Nanobody design against a bacterial glycosyltransferase 2-like domain-containing protein

Target sequence: MNSIQSQRPLVTFALFAYNQEHFIRDAIRGALSQTYEPLEIILSDDCSSDRTFEIMQEMADAYEGPHQVRLNRSPENLGILGHLIDVGREARGSILVVAAGDDISKPERVAALIPMFQRSRRLGGG

Starting nanobody, numbered sequentially along the chain: DVQLVESGGGLVQPGGSLRLSCAASESIFKGNAMAWYRQGPGEQRELVAVIASDGITAYADSVKGRFTISRDNAKNMVYLLMSNLRPEDTAVYYCNRGTNGPWGQGTQVTVSS

This is the structural model for those sequences.
Amino acid sequence: MNSIQSQRPLVTFALFAYNQEHFIRDAIRGALSQTYEPLEIILSDDCSSDRTFEIMQEMADAYEGPHQVRLNRSPENLGILGHLIDVGREARGSILVVAAGDDISKPERVAALIPMFQRSRRLGGG
Amino acid sequence: DVQLVESGGGLVQPGGSLRLSCAASESIFKGNAMAWYRQGPGEQRELVAVIASDGITAYADSVKGRFTISRDNAKNMVYLLMSNLRPEDTAVYYCNRGTNGPWGQGTQVTVSS
């Protein structure tokens, strides 16, 4: 019996931002546009003092797509490393993908990364 | 021409930190994703972290939240900051361009109480 049904790993796509109100919309649009499923998206604010978190909330609230979107906000500015530790603890995916609040991810970004984490095989694609 | 040189390994106590470095030739590094792999005694080599040329990173479950991959495109360098190390992180660590080979000599990380 040839089964092509296999469970695809849950991936967490975490978008970290700090004081990036001018860039965050494009970055969130990239995150929400990912074609890979099942996907958890964490929009994570590092205690911004500008509109960064407000924009995250607006776009999460307006989103009606297939991905699970969660918001996270640090009670204090932790810096990127401390923020990564925090989100890594909460991430439910078996693979954690991380982008910054000024990165624009193309829709196939997550899908292209996953094969690198699969066990090594006879490589059909190189 | 083709060269990958890993360094920064050593003996560390559980809970400790290390920073690994990888110097790569421009032909390996430029425009390519870079990755760290590890191989423990009697184990298969496994991918632990990858960084794309545009800076996007991804991590395996076993290291997420503890390891951070980074790159310096001006110096053709890749780094792996390892925090909260555990005995199961003991392995030879290898840097690569996100594919199978070429491989450097690797750098040994030993986490022991």

All structures and binding effects described here come from computation, not measurement.

1. The first variant carries Val50→Thr in the nanobody's CDR2, where valine packs against Met116 and Phe117 on a target helix. Predicted binding is essentially unchanged, and the starting design remains the parent sequence. Threonine keeps both contacts, probably because it shares valine's size and branched shape.

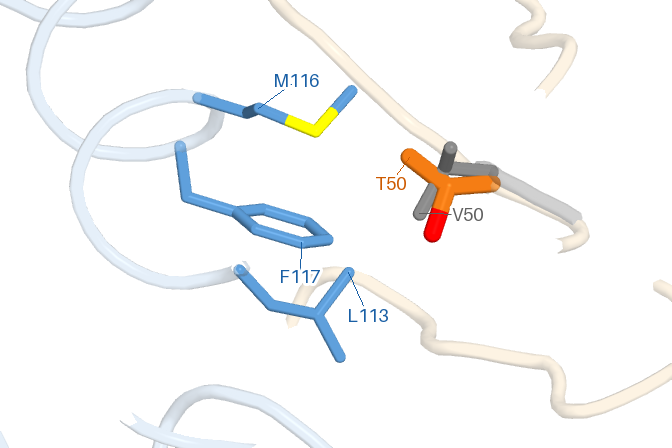
Val50→Thr beside target Leu113, Met116 and Phe117, with the old side chain gray, the new one orange and target residues blue. Each close-up shows one of several predicted models, with close polar atoms joined by dashes; the description keeps to bonds found in a majority of the models.

2. Ala58→Trp and Tyr59→Leu in CDR2 are combined with Asn100→Leu in CDR3. Ala58 rests on target Val97 and Phe117, Tyr59 forms a backbone hydrogen bond with target Leu96 and packs on target Val98, and Asn100 has no stable contact. Predicted binding is sharply reduced, and no reliable complex is modelled. Tryptophan may be too bulky for alanine's place, but this variant cannot separate the three mutations.

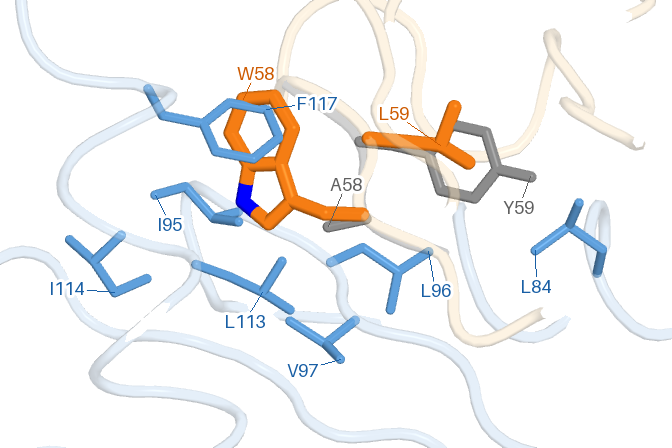
Ala58→Trp and Tyr59→Leu, overlaid on the parent's pose near target Leu84, Leu96, Val97 and Phe117.

3. Asn100→Ile alone replaces a polar CDR3 residue that makes no consistent contact with the target. The mutation is predicted to be strongly deleterious, leaving the nanobody's placement uncertain. Contacts do not explain this, though the asparagine may help shape the loop.

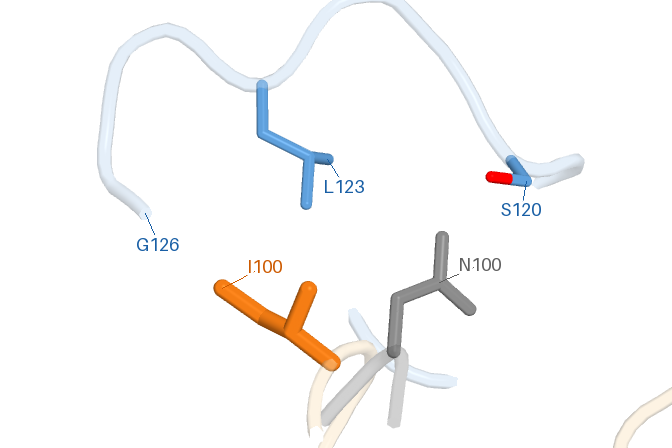
Asn100→Ile, overlaid on the parent's pose near target Ser120, Leu123 and Gly126.

4. Asp54→Glu lengthens the CDR2 side chain that forms a salt bridge with target Arg109. The variant scores far below the parent sequence in predicted binding and yields no dependable pose. Since the charge is preserved, the extra methylene may misplace the carboxylate or disturb the CDR2 turn.

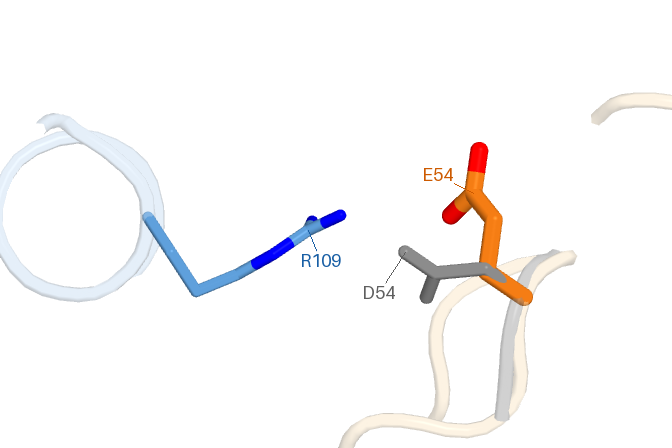
Asp54→Glu, overlaid on the parent's pose beside target Arg109.

5. Asp54→Thr puts a short, neutral side chain in place of the same partner of target Arg109. Predicted binding is greatly reduced, again without a well-defined complex. Threonine cannot form a salt bridge, and together with the glutamate result this suggests that both charge and reach matter.

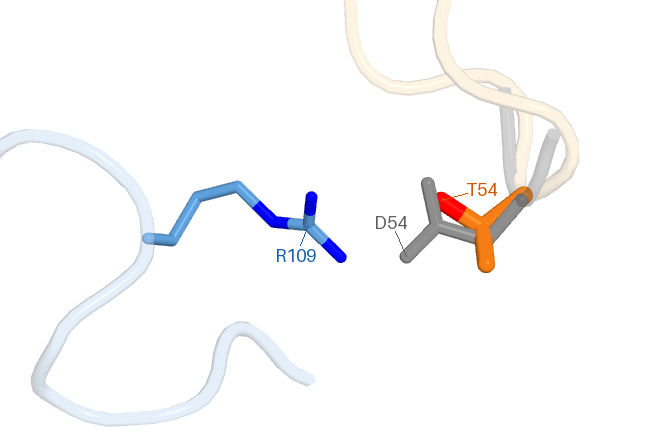
Asp54→Thr, overlaid on the parent's pose beside target Arg109.

6. Gly98→Pro changes a CDR3 residue that only grazes target Met116. Predicted binding is improved, and this variant becomes the parent sequence. The proline ring now packs against the methionine. It probably helps by adding nonpolar surface, and may also stiffen the loop.

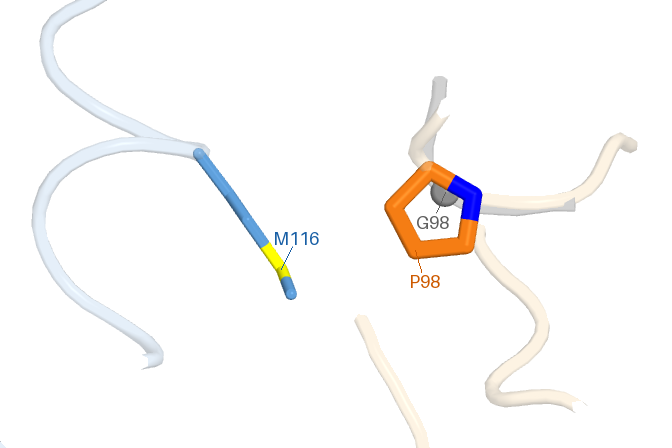
Gly98→Pro beside target Met116.

7. Three CDR2 mutations come together: Ile56→Val, Thr57→Phe and Tyr59→Leu. Ile56 packs on target Ala99, Asp103 and Arg109. Thr57 and Tyr59 hydrogen-bond through their backbones to target Val98 and Leu96, respectively, and Tyr59 also packs on that valine. The combination is predicted to be beneficial and is carried forward. Val56 keeps isoleucine's contacts, and both backbone bonds persist. Phe57 packs on target Leu84 and Val98, while Leu59 shifts its packing to target Leu84. Better coverage of this hydrophobic patch is a plausible cause, although no single mutation can be credited.

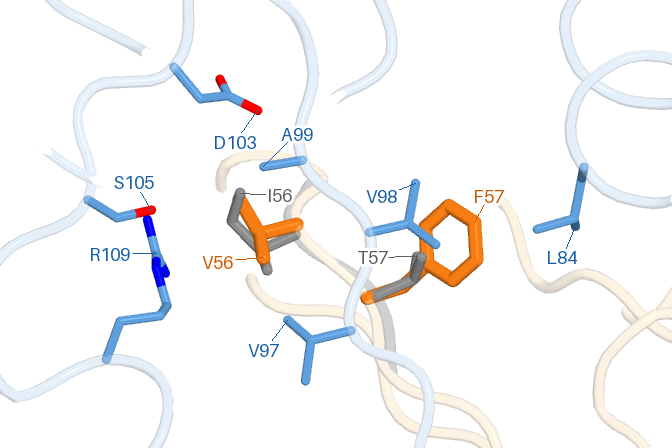
Ile56→Val and Thr57→Phe near target Leu84, Val98, Ala99, Asp103 and Arg109.

8. This variant combines Val50→Phe, the reversion Leu59→Tyr and Pro98→Met. In the parent sequence, Val50 touches target Phe117, Leu59 packs on target Leu84 and bonds to the target Leu96 backbone, and Pro98 touches target Met116. Predicted binding drops steeply, and the model finds no convincing pose. Tyrosine was accommodated in the starting design, so crowding of the target helix by the larger residues at 50 and 98 is a possible, untested explanation.

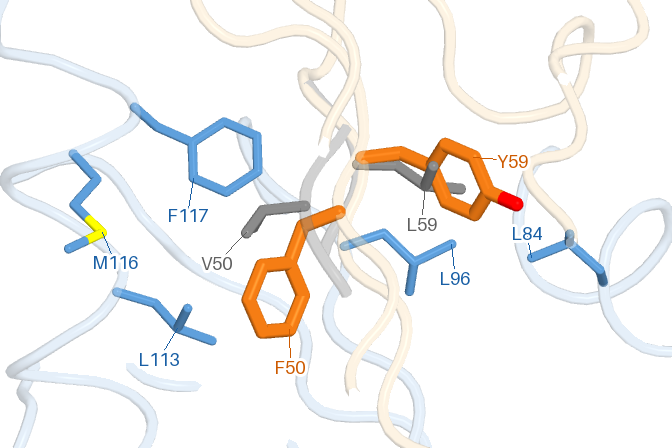
Leu59→Tyr and Val50→Phe near target Leu84, Leu96, Met116 and Phe117.

9. Gly55→Arg adds a long, positive side chain at a CDR2 position with no lasting target contact. The mutation is predicted to be neutral and is not retained. Arginine finds no steady partner either, and presumably faces solvent.

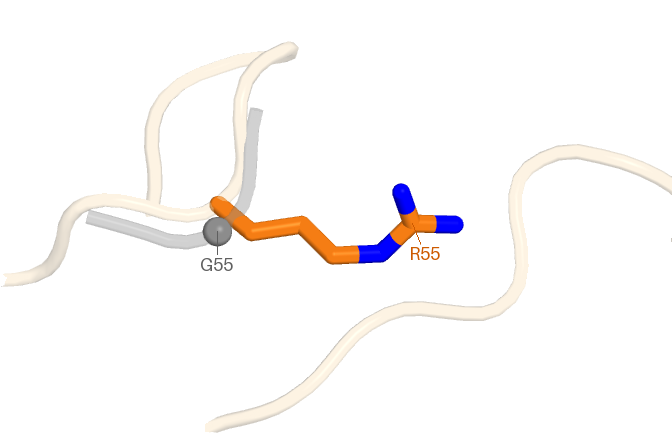
Gly55→Arg, with no target residue close enough to be drawn.

10. Asp54→Tyr, Phe57→Pro and Pro98→Tyr are introduced together. Asp54 pairs with target Arg109, Phe57 packs on target Leu84 and Val98 and bonds to the latter's backbone, and Pro98 lies against target Met116. The prediction places this variant far below the parent sequence, with no trustworthy complex. Tyr54 cannot make the salt bridge, and Pro57 lacks the amide hydrogen used in strand pairing. Either could contribute, as could the added bulk at 98.

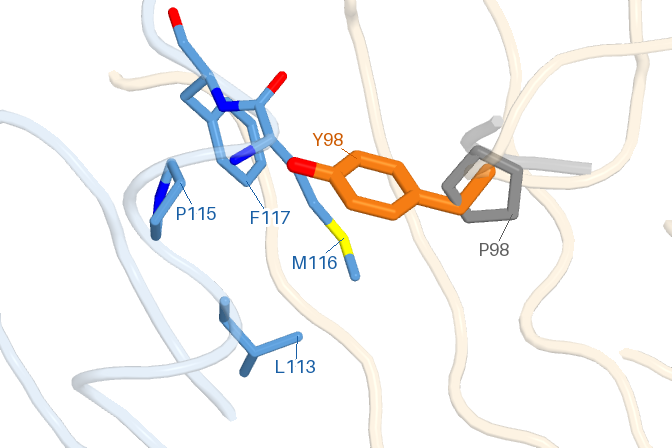
Pro98→Tyr, overlaid on the parent's pose near target Leu113, Pro115, Met116 and Phe117.

11. Thr99→Lys alters a CDR3 residue that does not consistently touch the target. Predicted binding is improved, making this variant the new parent sequence. Lysine forms no stable contact either, so the interface offers no direct explanation. An effect on loop conformation or overall charge is possible.

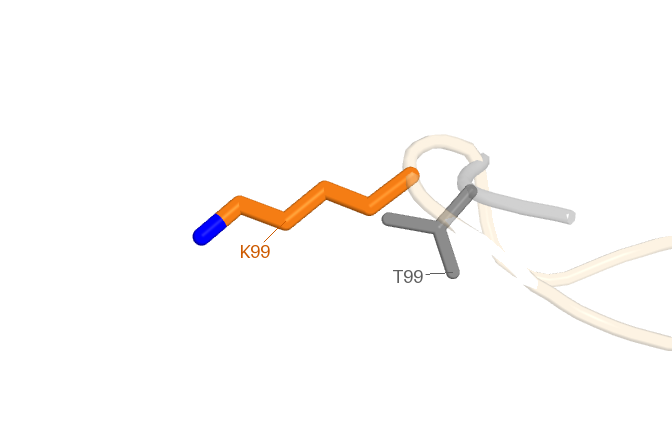
Thr99→Lys, with no target residue near enough to be shown.

12. Ala33→Asn in CDR1 accompanies Ala58→Thr and Pro98→Val. Ala33 has no steady target contact, Ala58 sits on target Val97 and Phe117, and Pro98 packs on target Met116. The set is predicted to be deleterious. Thr58 and Val98 keep their predecessors' contacts and Asn33 gains none, but the nanobody's Asp54 now lies close to target Asp103. Repulsion between those acids, or a hydroxyl in the nonpolar site at 58, may account for the loss.

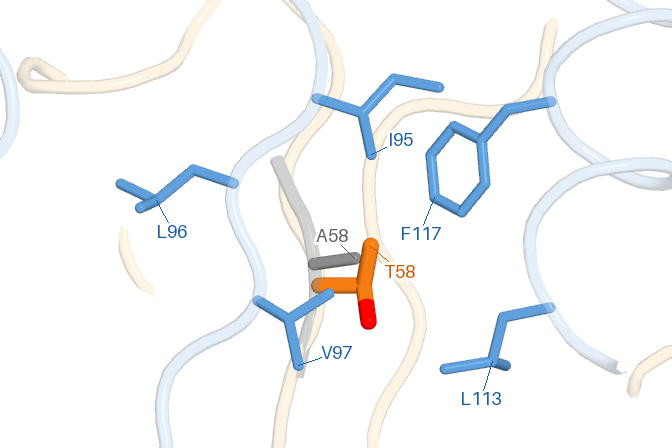
Ala58→Thr near target Leu96, Val97, Leu113 and Phe117.

13. Phe57→Leu, Ala58→Leu and Leu59→Thr change three consecutive CDR2 residues. The originals pack on target Val98, on target Val97 and Phe117, and on target Leu84, respectively, with 57 and 59 also bonding to the target strand's backbone. Predicted binding is severely reduced, and the pose is unresolved. Leucine at 58 might push the strands apart while threonine at 59 covers less hydrophobic surface, but neither effect is isolated.

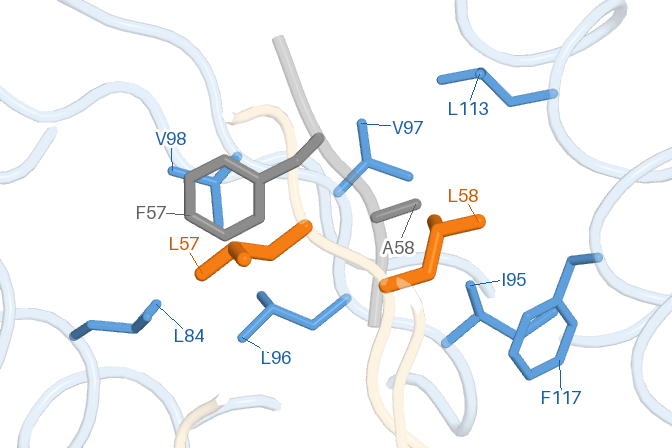
Ala58→Leu and Phe57→Leu near target Leu84, Val97, Val98 and Phe117.

14. The next mutations are Val50→Ala, Val56→Ile and Leu59→Phe. Val50 packs on target Met116 and Phe117, Val56 on target Ala99, Asp103 and Arg109, and Leu59 on target Leu84 while bonding to the target Leu96 backbone. In the prediction, the variant scores far below the parent sequence. Ala50 scarcely reaches its two partners, Ile56 touches target Val97 and Arg109 but loses the other two, and Phe59 keeps leucine's contacts. Looser packing on the helix is one likely contributor among the three changes.

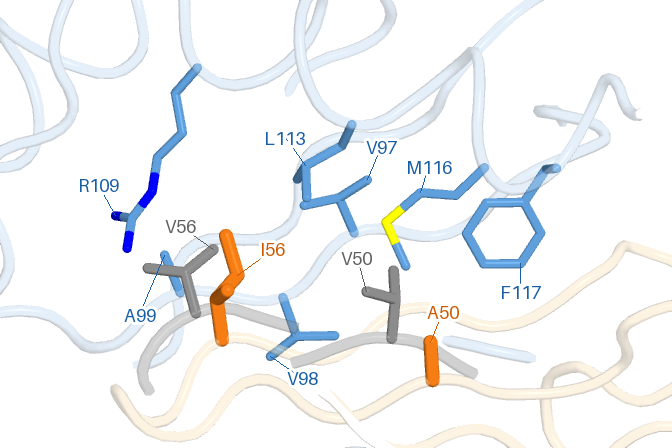
Val56→Ile and Val50→Ala near target Val97, Ala99, Arg109, Met116 and Phe117.

15. Leu59→Glu places an acid where leucine packs on target Leu84 and hydrogen-bonds to the target Leu96 backbone. A large reduction in binding is predicted. The backbone bond survives, but the side chain leaves target Leu84 and lies against target Leu96. Losing that packing and placing a charge among leucines probably both carry a cost.

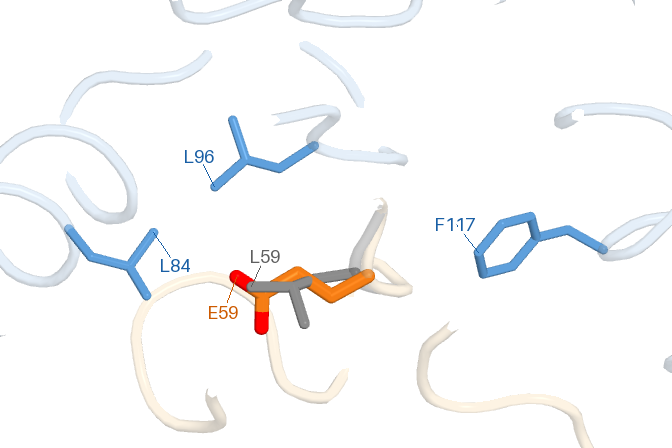
Leu59→Glu near target Leu84, Leu96 and Phe117.

16. Ala58→Trp is now tested alone, replacing the methyl group that sits against target Val97 and Phe117. It is predicted to be highly deleterious, and no credible pose emerges. The indole ring probably cannot fit between the target's strand and helix. This mutation could by itself explain the result for variant 2.

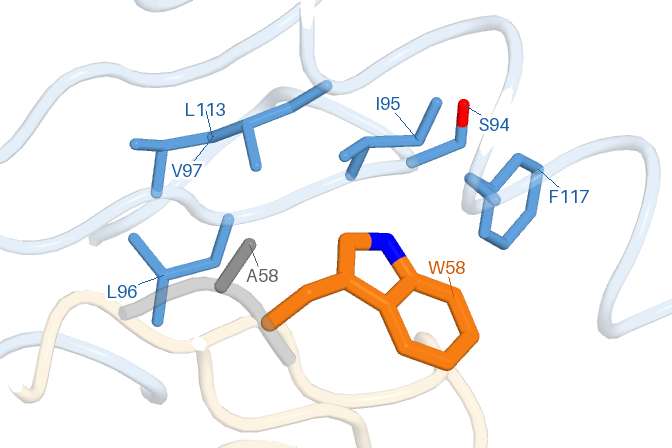
Ala58→Trp, overlaid near target Ile95, Val97, Leu113 and Phe117.

17. Asp54→Met substitutes a flexible, nonpolar side chain for the salt-bridge partner of target Arg109. Predicted binding is greatly reduced. Methionine only brushes the arginine, and the nanobody's Val56 loses its contact with target Asp103. Aspartate therefore seems to supply the ion pair and help position the neighboring loop residues.

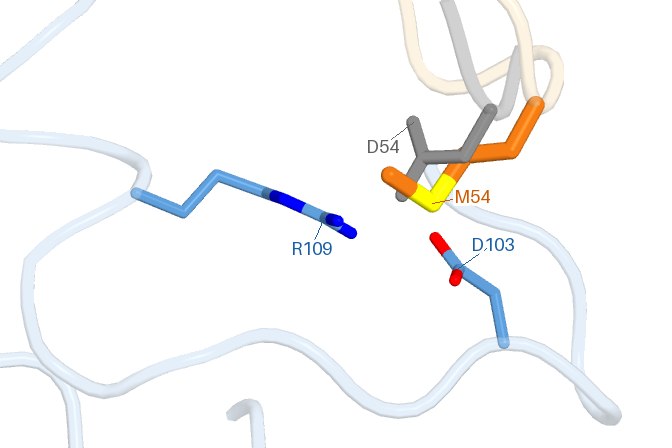
Asp54→Met near target Asp103 and Arg109.

18. Pro98→Arg replaces the CDR3 ring that packs on target Met116. The variant scores below the parent sequence in predicted binding. Arginine makes only marginal contact with the methionine, much as glycine did, suggesting that proline's compact, nonpolar ring suits this spot better.

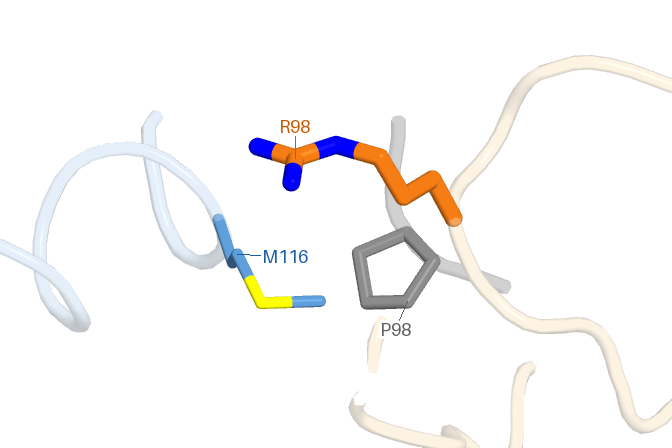
Pro98→Arg beside target Met116.

19. Leu59→Phe alone swaps in an aromatic ring for the leucine that touches target Leu84 and bonds to the target Leu96 backbone. Predicted binding is reduced. Both interactions remain, so the contacts do not explain the loss, though the flat ring may fit less well. The drop is smaller than in variant 14, implying that the mutations at 50 and 56, singly or together, added to the loss there.

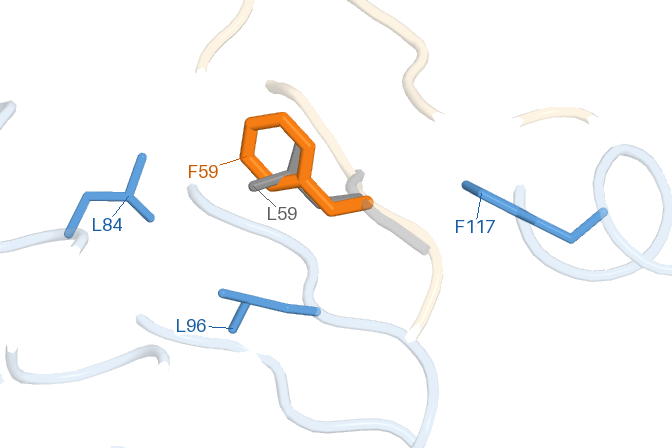
Leu59→Phe near target Leu84, Leu96 and Phe117.

The best design is variant 11, which carries Ile56→Val, Thr57→Phe, Tyr59→Leu, Gly98→Pro and Thr99→Lys. It scores far above the starting nanobody in predicted binding, and its interface is modelled with confidence.

Final sequence: DVQLVESGGGLVQPGGSLRLSCAASESIFKGNAMAWYRQGPGEQRELVAVIASDGVFALADSVKGRFTISRDNAKNMVYLLMSNLRPEDTAVYYCNRPKNGPWGQGTQVTVSS

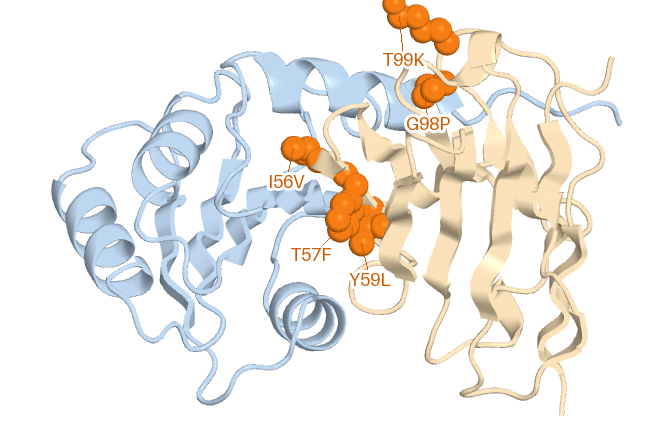
The whole final complex, with the target pale blue, the nanobody pale orange and the side chains that differ from the start as orange spheres.

For this target, the predictions favor a binder that pairs along an exposed strand and covers the hydrophobic surface on either side. Nanobody residues 57, 59 and 61 make backbone hydrogen bonds with target Val98, Leu96 and Ser94, and nanobody Lys64 bonds to the backbone of target Ala91 and Gly93. On one side, the nanobody's Leu47, Val50, Ala58, Ala60 and Pro98 cover target Met116 and Phe117. On the other, its Leu59 and Thr68 meet target Leu84, and its Leu81 meets the target's own Leu81. The framework contacts were never varied, so their preferences are unknown.

Within the nanobody, the predictions favor aspartate at 54 opposite target Arg109, alanine at 58, valine or the similarly shaped threonine at 50, and proline at 98. Val56, Phe57 and Leu59 are favored as a group, with leucine preferred over phenylalanine at 59. Lys99 is favored without a steady contact, and position 55 tolerates arginine. The changes to avoid, by these predictions, are replacing Asp54 even with glutamate, adding bulk at 58, and putting an acid at 59, arginine at 98 or isoleucine in place of Asn100.